The target is a HepT-like domain-containing protein. The site on it is a group of helices with flanking loops, where exposed hydrophobic side chains sit among polar and charged ones.

Target sequence: MDKLHKQIRAEEENVEIALGNLKQTIEREEKTVIELAAIGTFLHNIYNGVENILKQIIVANGGELPMSGTWHKDLLNLSVSMGIISEELSDELYRYLTFRHFFVHAYGFMIEETQLEDLVNDIPEIWSQFLSETENYLKE

Starting minibinder, 84 residues: SPMTDKELMKEIFKQMAKEYPGEADTISLLQQNAANPAKSSVFLAALLKVLRKMKGYKSFLKKHNLTKEDIEEYMKKAEERVDQ

A model of the two together, with the target as the first chain:
């Protein structure tokens, strides 16, 4: 338990750094290609940290990690079925998985600033909800 | 062998700093985060997309003896690593 909590805390700190970097980047009124690239990488890092925490909780609680070509989506589905996160939170996180796919591939700069704006605006609340739900799971 | 991902990112950051002097704070944040090896593939993919849009793209390729095909290969490999 102490090892799991330390591993989770380390990932939480990484996510919180990415959230801070994201907040600094969005303060400008008009986004250049540099700022859009920065926002994309920070959103990716936040989502990757969420996935890493879910993986650690699943393995510590006797689950097996998905290995298929759809493993990102399967990870969210498994997390819901194990009760680690709610279906509502999983639906919100799926928006970030979808963005991650667009950002990583050659179409990443086809995303309009307005699409990024919603993801950026919503992520602090989603992160707070994720912390609350995973902490509640680990208490049980 | 050709430039490593780390060497390529360093040269792209130099070009970005020259072409976007008003973005020094954002470029600095990208550099700090790209130094983490666990995250470097997503940053390289993002930087290569930025490089292709820069006015100095052609001169960058010439300076480093790269082709557009080389850049596409770096991008494909970076995308594959992120998708793992």
């Amino acid at each position: 338990m102490d090892k799991l909590h330390k591993q989770i805390r380390a990932e939480e700190e990484n996510v919180e750094i990415a959230l801070g970097n994201l907040k600094q980047t969005i303060e400008r009124e008009e986004k250049t290609v540099i700022e859009l690239a920065a926002i994309g990488t920070f959103l990716h890092n936040i989502y990757n940290g969420v996935e890493n925490i879910l993986k650690q909780i699943i393995v510590a609680n006797g689950g097996e990690l998905p290995m298929s070509g759809t493993w990102h989506k399967d990870l969210l589905n498994l997390s819901v079925s194990m009760g680690i996160i709610s279906e509502e939170l999983s639906d919100e996180l799926y928006r970030y998985l979808t963005f991650r796919h667009f950002f990583v591939h050659a179409y990443g700069f086809m995303i309009e600033e307005t699409q990024l704006e919603d993801l950026v605006n919503d992520i602090p609340e989603i992160w707070s909800q994720f912390l609350s739900e995973t902490e509640n799971y680990l208490k049980e | 062998s050709p430039m490593t991902d780390k060497e390529l990112m360093k040269e792209i950051f130099k070009q970005m700093a020259k072409e976007y002097p008003g973005e020094a704070d954002t470029i600095s944040l990208l550099q700090q985060n790209a130094a983490n090896p666990a995250k470097s593939s997503v940053f390289l993919a993002a930087l290569l997309k930025v490089l292709r849009k820069m006015k100095g793209y052609k001169s960058f390729l010439k300076k480093h003896n790269l082709t557009k095909e080389d850049i596409e290969e770096y991008m494909k490999k970076a995308e594959e690593r992120v998708d793992q």

Every structure and binding change here comes from a computer prediction of the complex, and none is measured.

At the start, the binder's helix 2 and the loop before it lie against target T32, I34 and E35. Helix 3 stretches from target V33 to F103, and helix 5 meets target R100, V104 and H105. Each design makes one mutation in the parent sequence, meaning the best sequence so far.

## N33H in helix 2

Does N33H leave the target bound more firmly than the parent sequence does? No, the prediction is less firmly. Binder N33 hydrogen-bonds to target N21, and a bulkier histidine ring may fit poorly where the small amide sits. The variant has no reliable modelled pose, so that remains a guess. N33 stays.

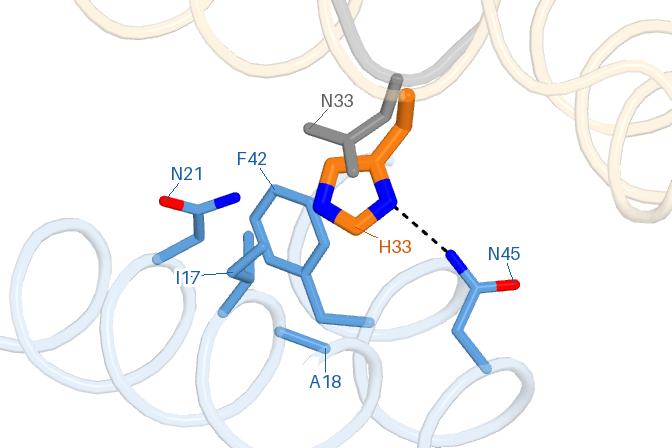
N33H near target N21, F42 and N45, with the old side chain gray, the new one orange and target residues blue. Dashes in these pictures mark polar contacts in a single prediction; the description keeps to bonds found in a majority of the models.

## G22D before helix 2

Would the G22D variant bind less well than the parent sequence? No, it is predicted to bind about as well. The binder's loop glycine only grazes target R28, and aspartate finds no lasting partner. Elsewhere, binder N33 switches from target N21 to N45, while binder K39 and V82 lose their packing against target N45 and H44, respectively. Glycine is kept.

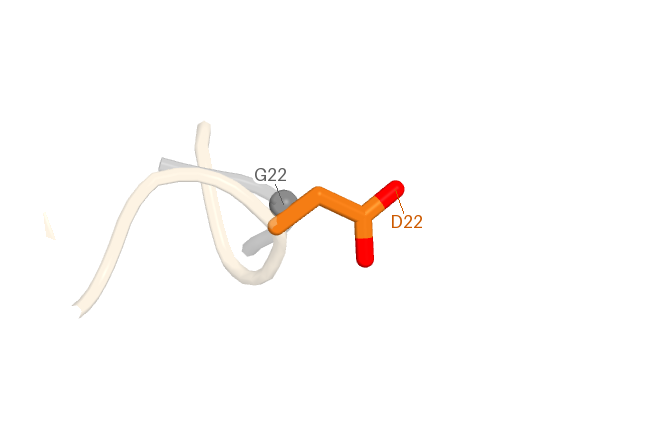
G22D, with no target residue close enough to be drawn.

## V50Y in helix 3

Which direction does predicted binding move with V50Y? Sharply downward. Binder V50 rests against target V33 and I34, a compact meeting of branched hydrophobic side chains. Tyrosine is probably too large for that space, although the variant cannot be placed well enough to confirm a clash. V50 stays.

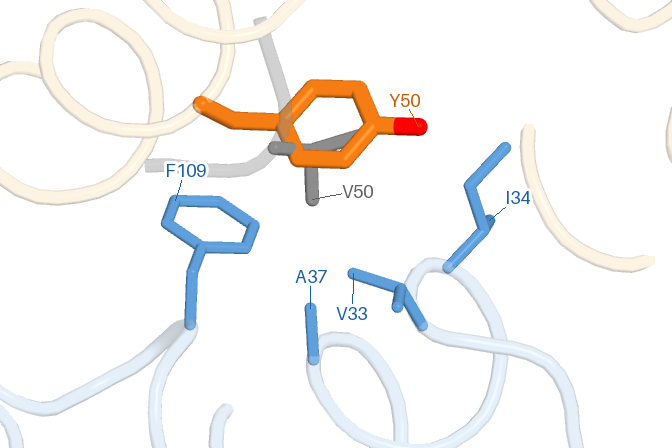
V50Y beside target V33, I34, A37 and F109.

## D83Y in helix 5

Is the target held more firmly with D83Y? No, it is expected to be held less firmly. Binder D83 hydrogen-bonds to target H105, and tyrosine replaces its short, charged side chain with a large neutral ring. Losing that polar pairing is a plausible cause, but the new pose is too uncertain to tell. D83 stays.

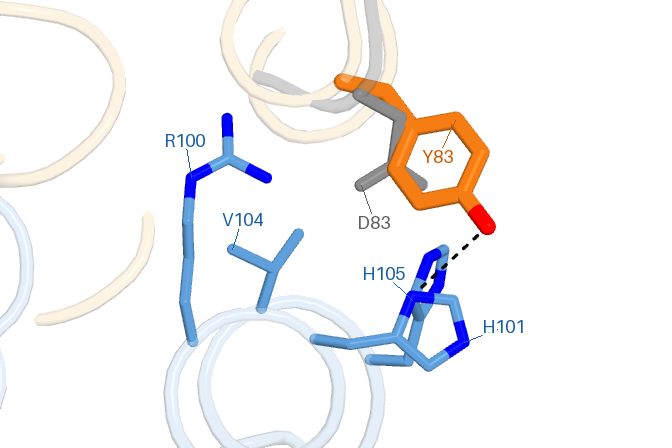
D83Y among target R100, H101, V104 and H105.

## E23S before helix 2

Would E23S weaken binding relative to the parent sequence? No, predicted binding is far better. In this binder loop, E23 hydrogen-bonds to target T32 but also brings its negative charge close to target E35. Serine keeps the T32 bond and the contact with target I34, and adds a hydrogen bond to E35 itself.

Nearby, binder Y20 now touches target T32, while the binder's G22 backbone and T26 hydrogen-bond to target R28. Replacing a repelling charge with a small hydroxyl likely lets the whole loop settle in. E23S joins the parent sequence.

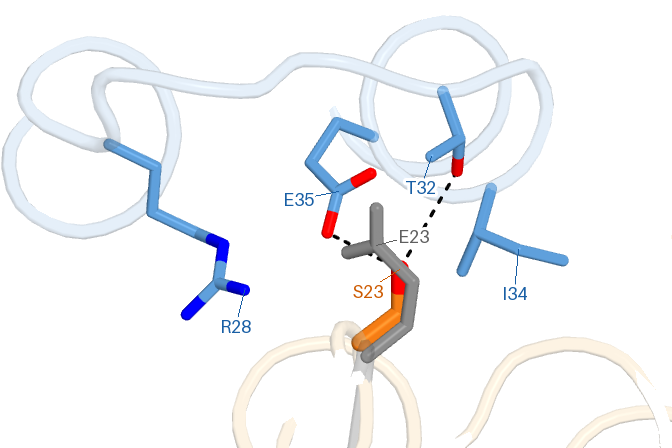
E23S with target R28, T32, I34 and E35.

## D25H in helix 2

Which way does D25H move binding? Nowhere; the prediction stays flat. Binder D25 only brushes target R28, whereas histidine hydrogen-bonds to target Q24. Meanwhile, binder N33 loses contact with target F42, and binder E79 loses a hydrogen bond to target Y107. These changes may cancel, and D25 is kept.

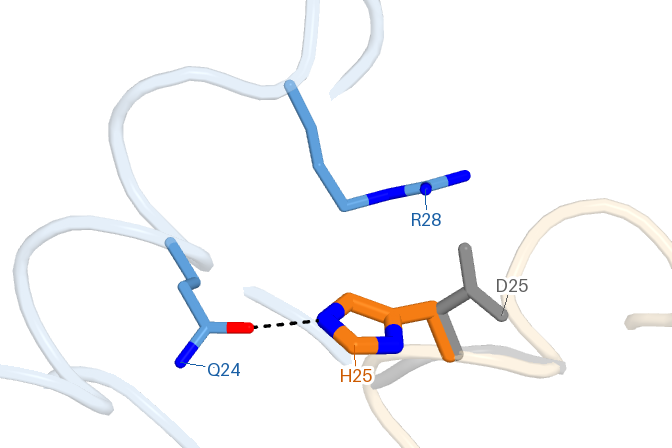
D25H next to target Q24 and R28.

## K49F in helix 3

Does K49F give a firmer hold than the parent sequence? No, the modelled hold is about as firm. Binder K49 hydrogen-bonds to the backbone of target F103 and V104. Phenylalanine cannot make those bonds and instead lies against target V33, Y107 and G108, while binder A45 also reaches Y107. Packing seems to compensate for the lost polar contacts, and K49 stays.

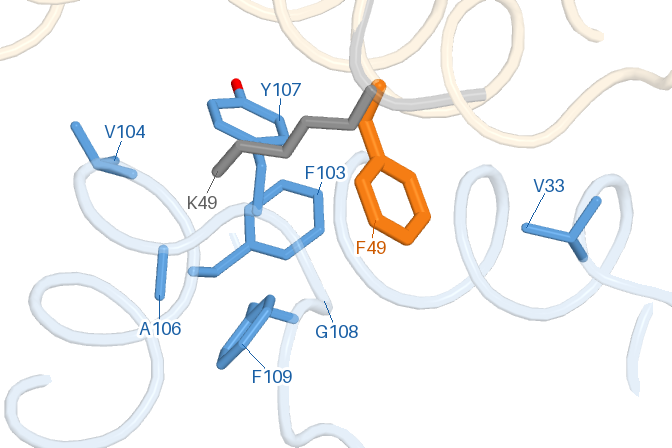
K49F with target V33, F103, V104, Y107 and G108.

## Q84W at the C-terminus

Would the Q84W variant bind less well? No, about as well, according to the prediction. The binder's last residue goes from skimming target W71 to packing against target H101 and H105. It also hydrogen-bonds to H105 and, through its backbone, to target W71 and H72. The added contacts bring no clear gain, perhaps because pinning down a loose chain end has a cost. Q84 stays.

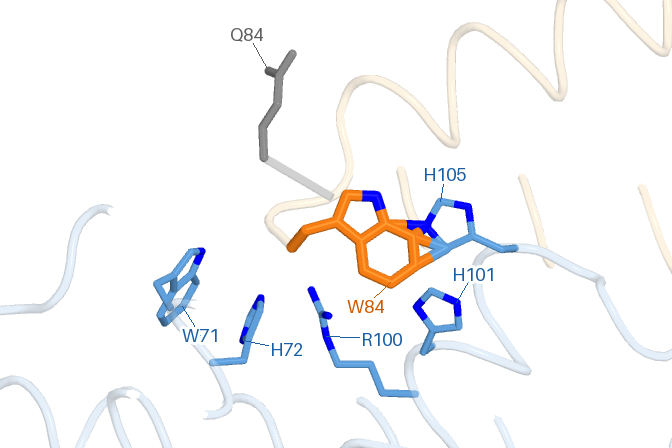
Q84W near target W71, H72, H101 and H105, with the old binder laid onto the new pose.

## T26I in helix 2

Where does predicted binding go with T26I? It stays level. Binder T26 hydrogen-bonds to target R28 and E35 and leans on target I34 and E35. Isoleucine gives up the bonds but extends the packing to target T25 and R28. This part of the site appears to accept either chemistry, and T26 is kept.

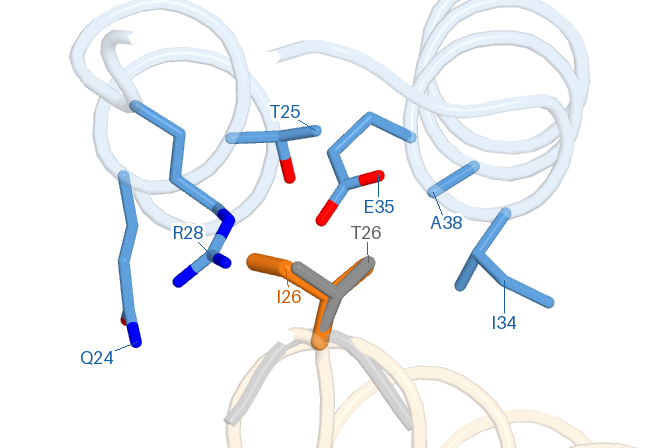
T26I against target T25, R28, I34 and E35.

## E79D in helix 5

Does E79D leave the target more firmly bound? No, the computed binding is much the same. Binder E79 touches target V104 and hydrogen-bonds to target Y107, while the shorter aspartate rests against target H105 instead. A salt bridge also appears between binder D25 and target R28. The Y107 bond looks dispensable, and the parent sequence is unchanged.

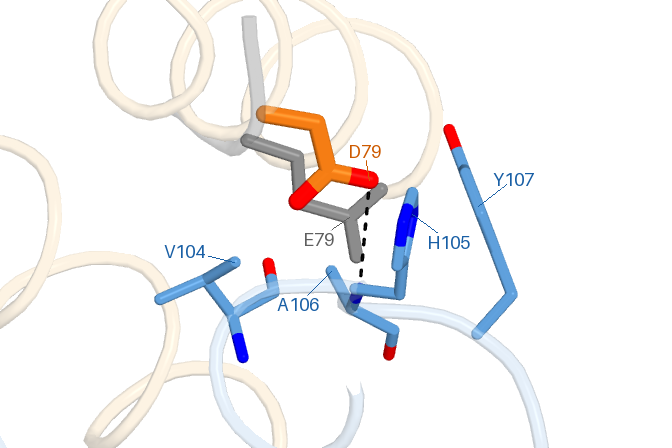
E79D beside target V104, H105, A106 and Y107.

## A45I in helix 3

Would the A45I variant bind less well than the parent sequence? No, it is predicted to bind better. Binder A45 has no consistent contact with the target, but isoleucine reaches target V104. One helical turn away, binder K49 gains hydrogen bonds to the backbone of target A106 and G108. The larger hydrophobic side chain may fill a gap and help seat the helix against that loop. A45I is carried forward alongside E23S.

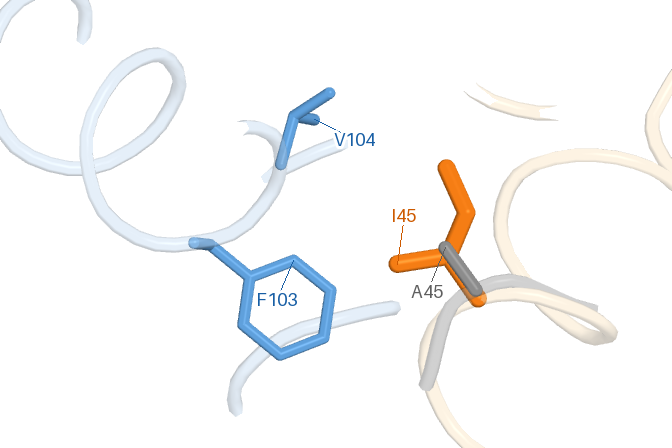
A45I with target F103 and V104.

## K49M in helix 3

Which direction does binding take with K49M? Neither; the prediction is flat. Binder K49 now hydrogen-bonds to the backbone of target F103, A106 and G108. Methionine trades those bonds for packing against target F103, G108 and I111, and binder D83 gains a salt bridge to target R100. As with phenylalanine, the exchange looks even, so lysine stays.

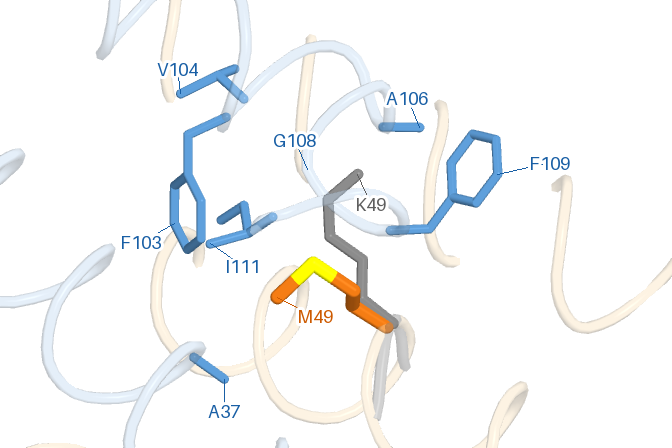
K49M among target F103, A106, G108, F109 and I111.

## E79K in helix 5

Can E79K tighten the hold on the target? No, the predicted hold is about the same. Glutamate and lysine both touch target V104, and no other contacts change. Since reversing the charge matters so little, this contact probably relies on the hydrocarbon stem the two side chains share. Binder E79 is kept.

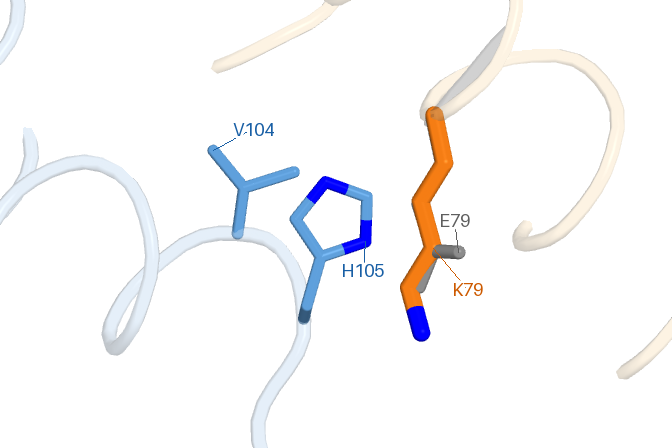
E79K next to target V104 and H105.

## G22D alongside S23 and I45

Would G22D bind less well in the current parent sequence? No, it is again expected to bind about as well. Binder position 22 now hydrogen-bonds to target R28 through its backbone, which either residue can do. The added carboxylate forms no salt bridge with that arginine, and glycine stays in the loop.

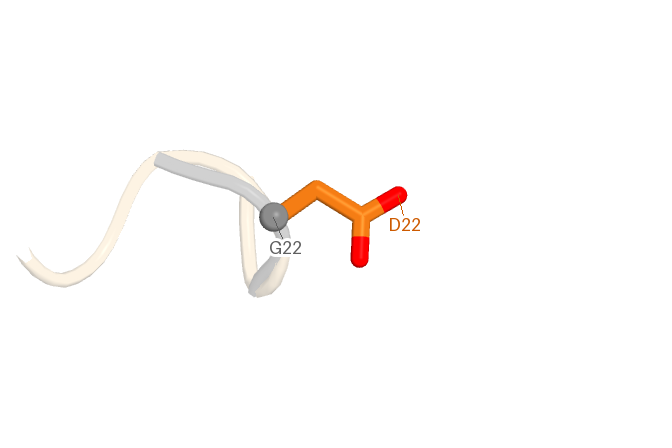
G22D in the updated binder, with no target residue near enough to show.

## K49Y in helix 3

How does predicted binding shift with K49Y? It hardly moves. In place of lysine's bonds to the backbone of target F103, A106 and G108, tyrosine bonds to that of target I111 and nestles against target V33, F109, M110 and I111. Binder A46 and K53 lose contact with target F103 and F109, respectively, which may offset the new packing. K49 stays.

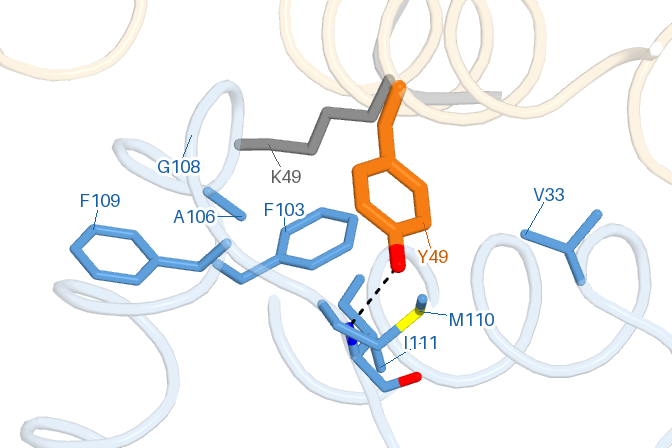
K49Y with target V33, F103, F109, M110 and I111.

## F43T in helix 3

Does F43T leave the target bound more firmly than the parent sequence does? Yes, more firmly in the prediction. Binder F43 presses against target T41, which the smaller threonine scarcely reaches.

The new contacts are on binder helix 2: L30 now meets target T41, L29 meets target Q24, and N33 moves its hydrogen bond from target N21 to N45. That switch also occurs in a design with no gain, so it is unlikely to be the whole cause. The bulky ring may have been holding helix 2 away from the target. F43T joins the parent sequence.

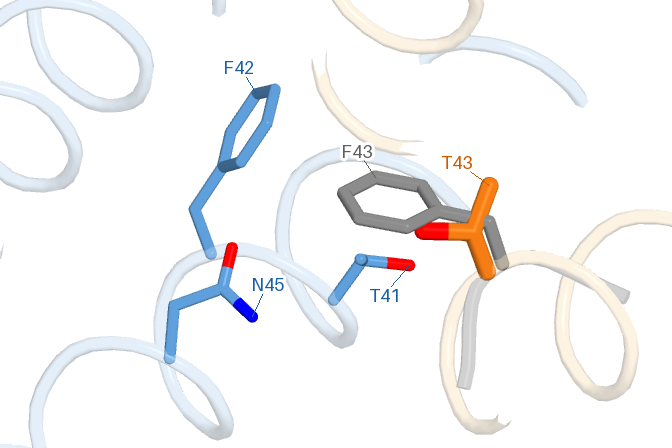
F43T near target T41, F42 and N45.

## K49R in helix 3

Would the K49R variant bind less well? No, its computed binding is about equal. Lysine hydrogen-bonds to the backbone of target F103, A106 and G108, and arginine to that of target F102, F103, A106 and F109, though without lysine's packing. Both are long hydrogen-bond donors suited to exposed backbone carbonyls, which may explain the tie. Binder K49 stays.

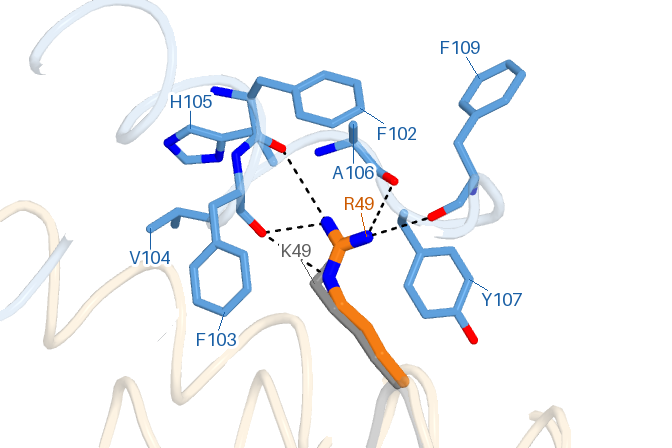
K49R beside target F102, F103, A106 and F109.

## Y20L after helix 1

Which direction does binding move with Y20L? It is predicted to hold steady. In the binder's loop, Y20 covers target T32, V33 and I34, and leucine keeps T32 and I34. Farther off, binder D83 loses its salt bridge to target R100. A smaller hydrophobic side chain seems sufficient here, but it offers no advantage and Y20 is kept.

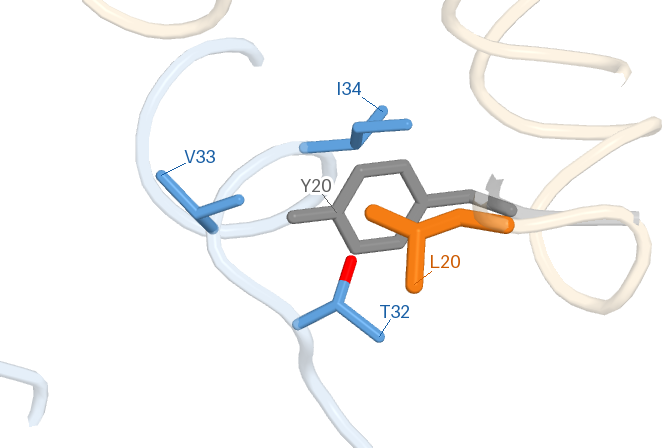
Y20L against target T32, V33 and I34.

## What the predictions favor

The best design carries E23S, A45I and F43T. It is predicted to bind far better than the start, and its interface is modelled with confidence.

Final sequence: SPMTDKELMKEIFKQMAKEYPGSADTISLLQQNAANPAKSSVTLIALLKVLRKMKGYKSFLKKHNLTKEDIEEYMKKAEERVDQ

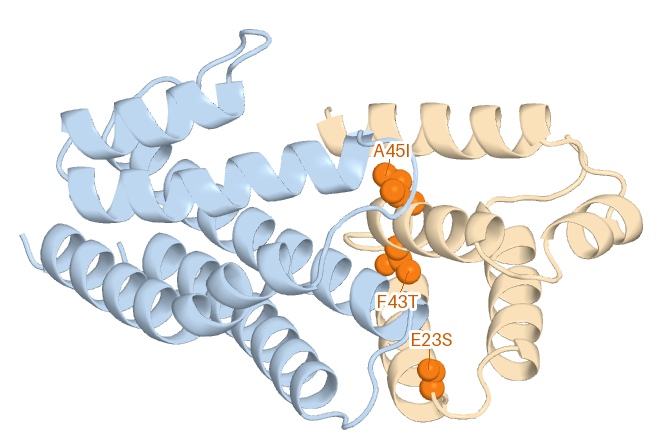
The final complex, with the target pale blue, the binder pale orange and the side chains changed by E23S, F43T and A45I as orange spheres.

The predictions favor hydrophobic cover over target V33 and I34, supplied by binder M16, Y20 and V50. Position 20 accepts leucine, but position 50 does far better with compact valine than with tyrosine. Beside this patch, binder position 23 is best served by a small, neutral hydrogen-bonding residue that can pair with target T32 and E35. Avoid a negative charge there.

Along the target helix bearing A38, T41 and N45, the favored arrangement has binder L29 and L30 packing, asparagine at 33 hydrogen-bonding, and a small residue at 43. Histidine at 33 and phenylalanine at 43 both fare worse, possibly from crowding.

Target F103 is covered by binder V42, A46 and K49. Isoleucine beats alanine at binder position 45, although its contact with target V104 does not persist in the final model. Position 49 can either bond to the target loop's backbone or pack against that loop. On binder helix 5, V82 rests on target V104, and aspartate at 83, paired with target R100 and H105, is preferred over tyrosine.

The mutations tried at binder positions 22, 25, 26, 79 and 84 change little, even when they add contacts. The predictions instead appear to reward removing charge repulsion and matching each side chain's size to the space available.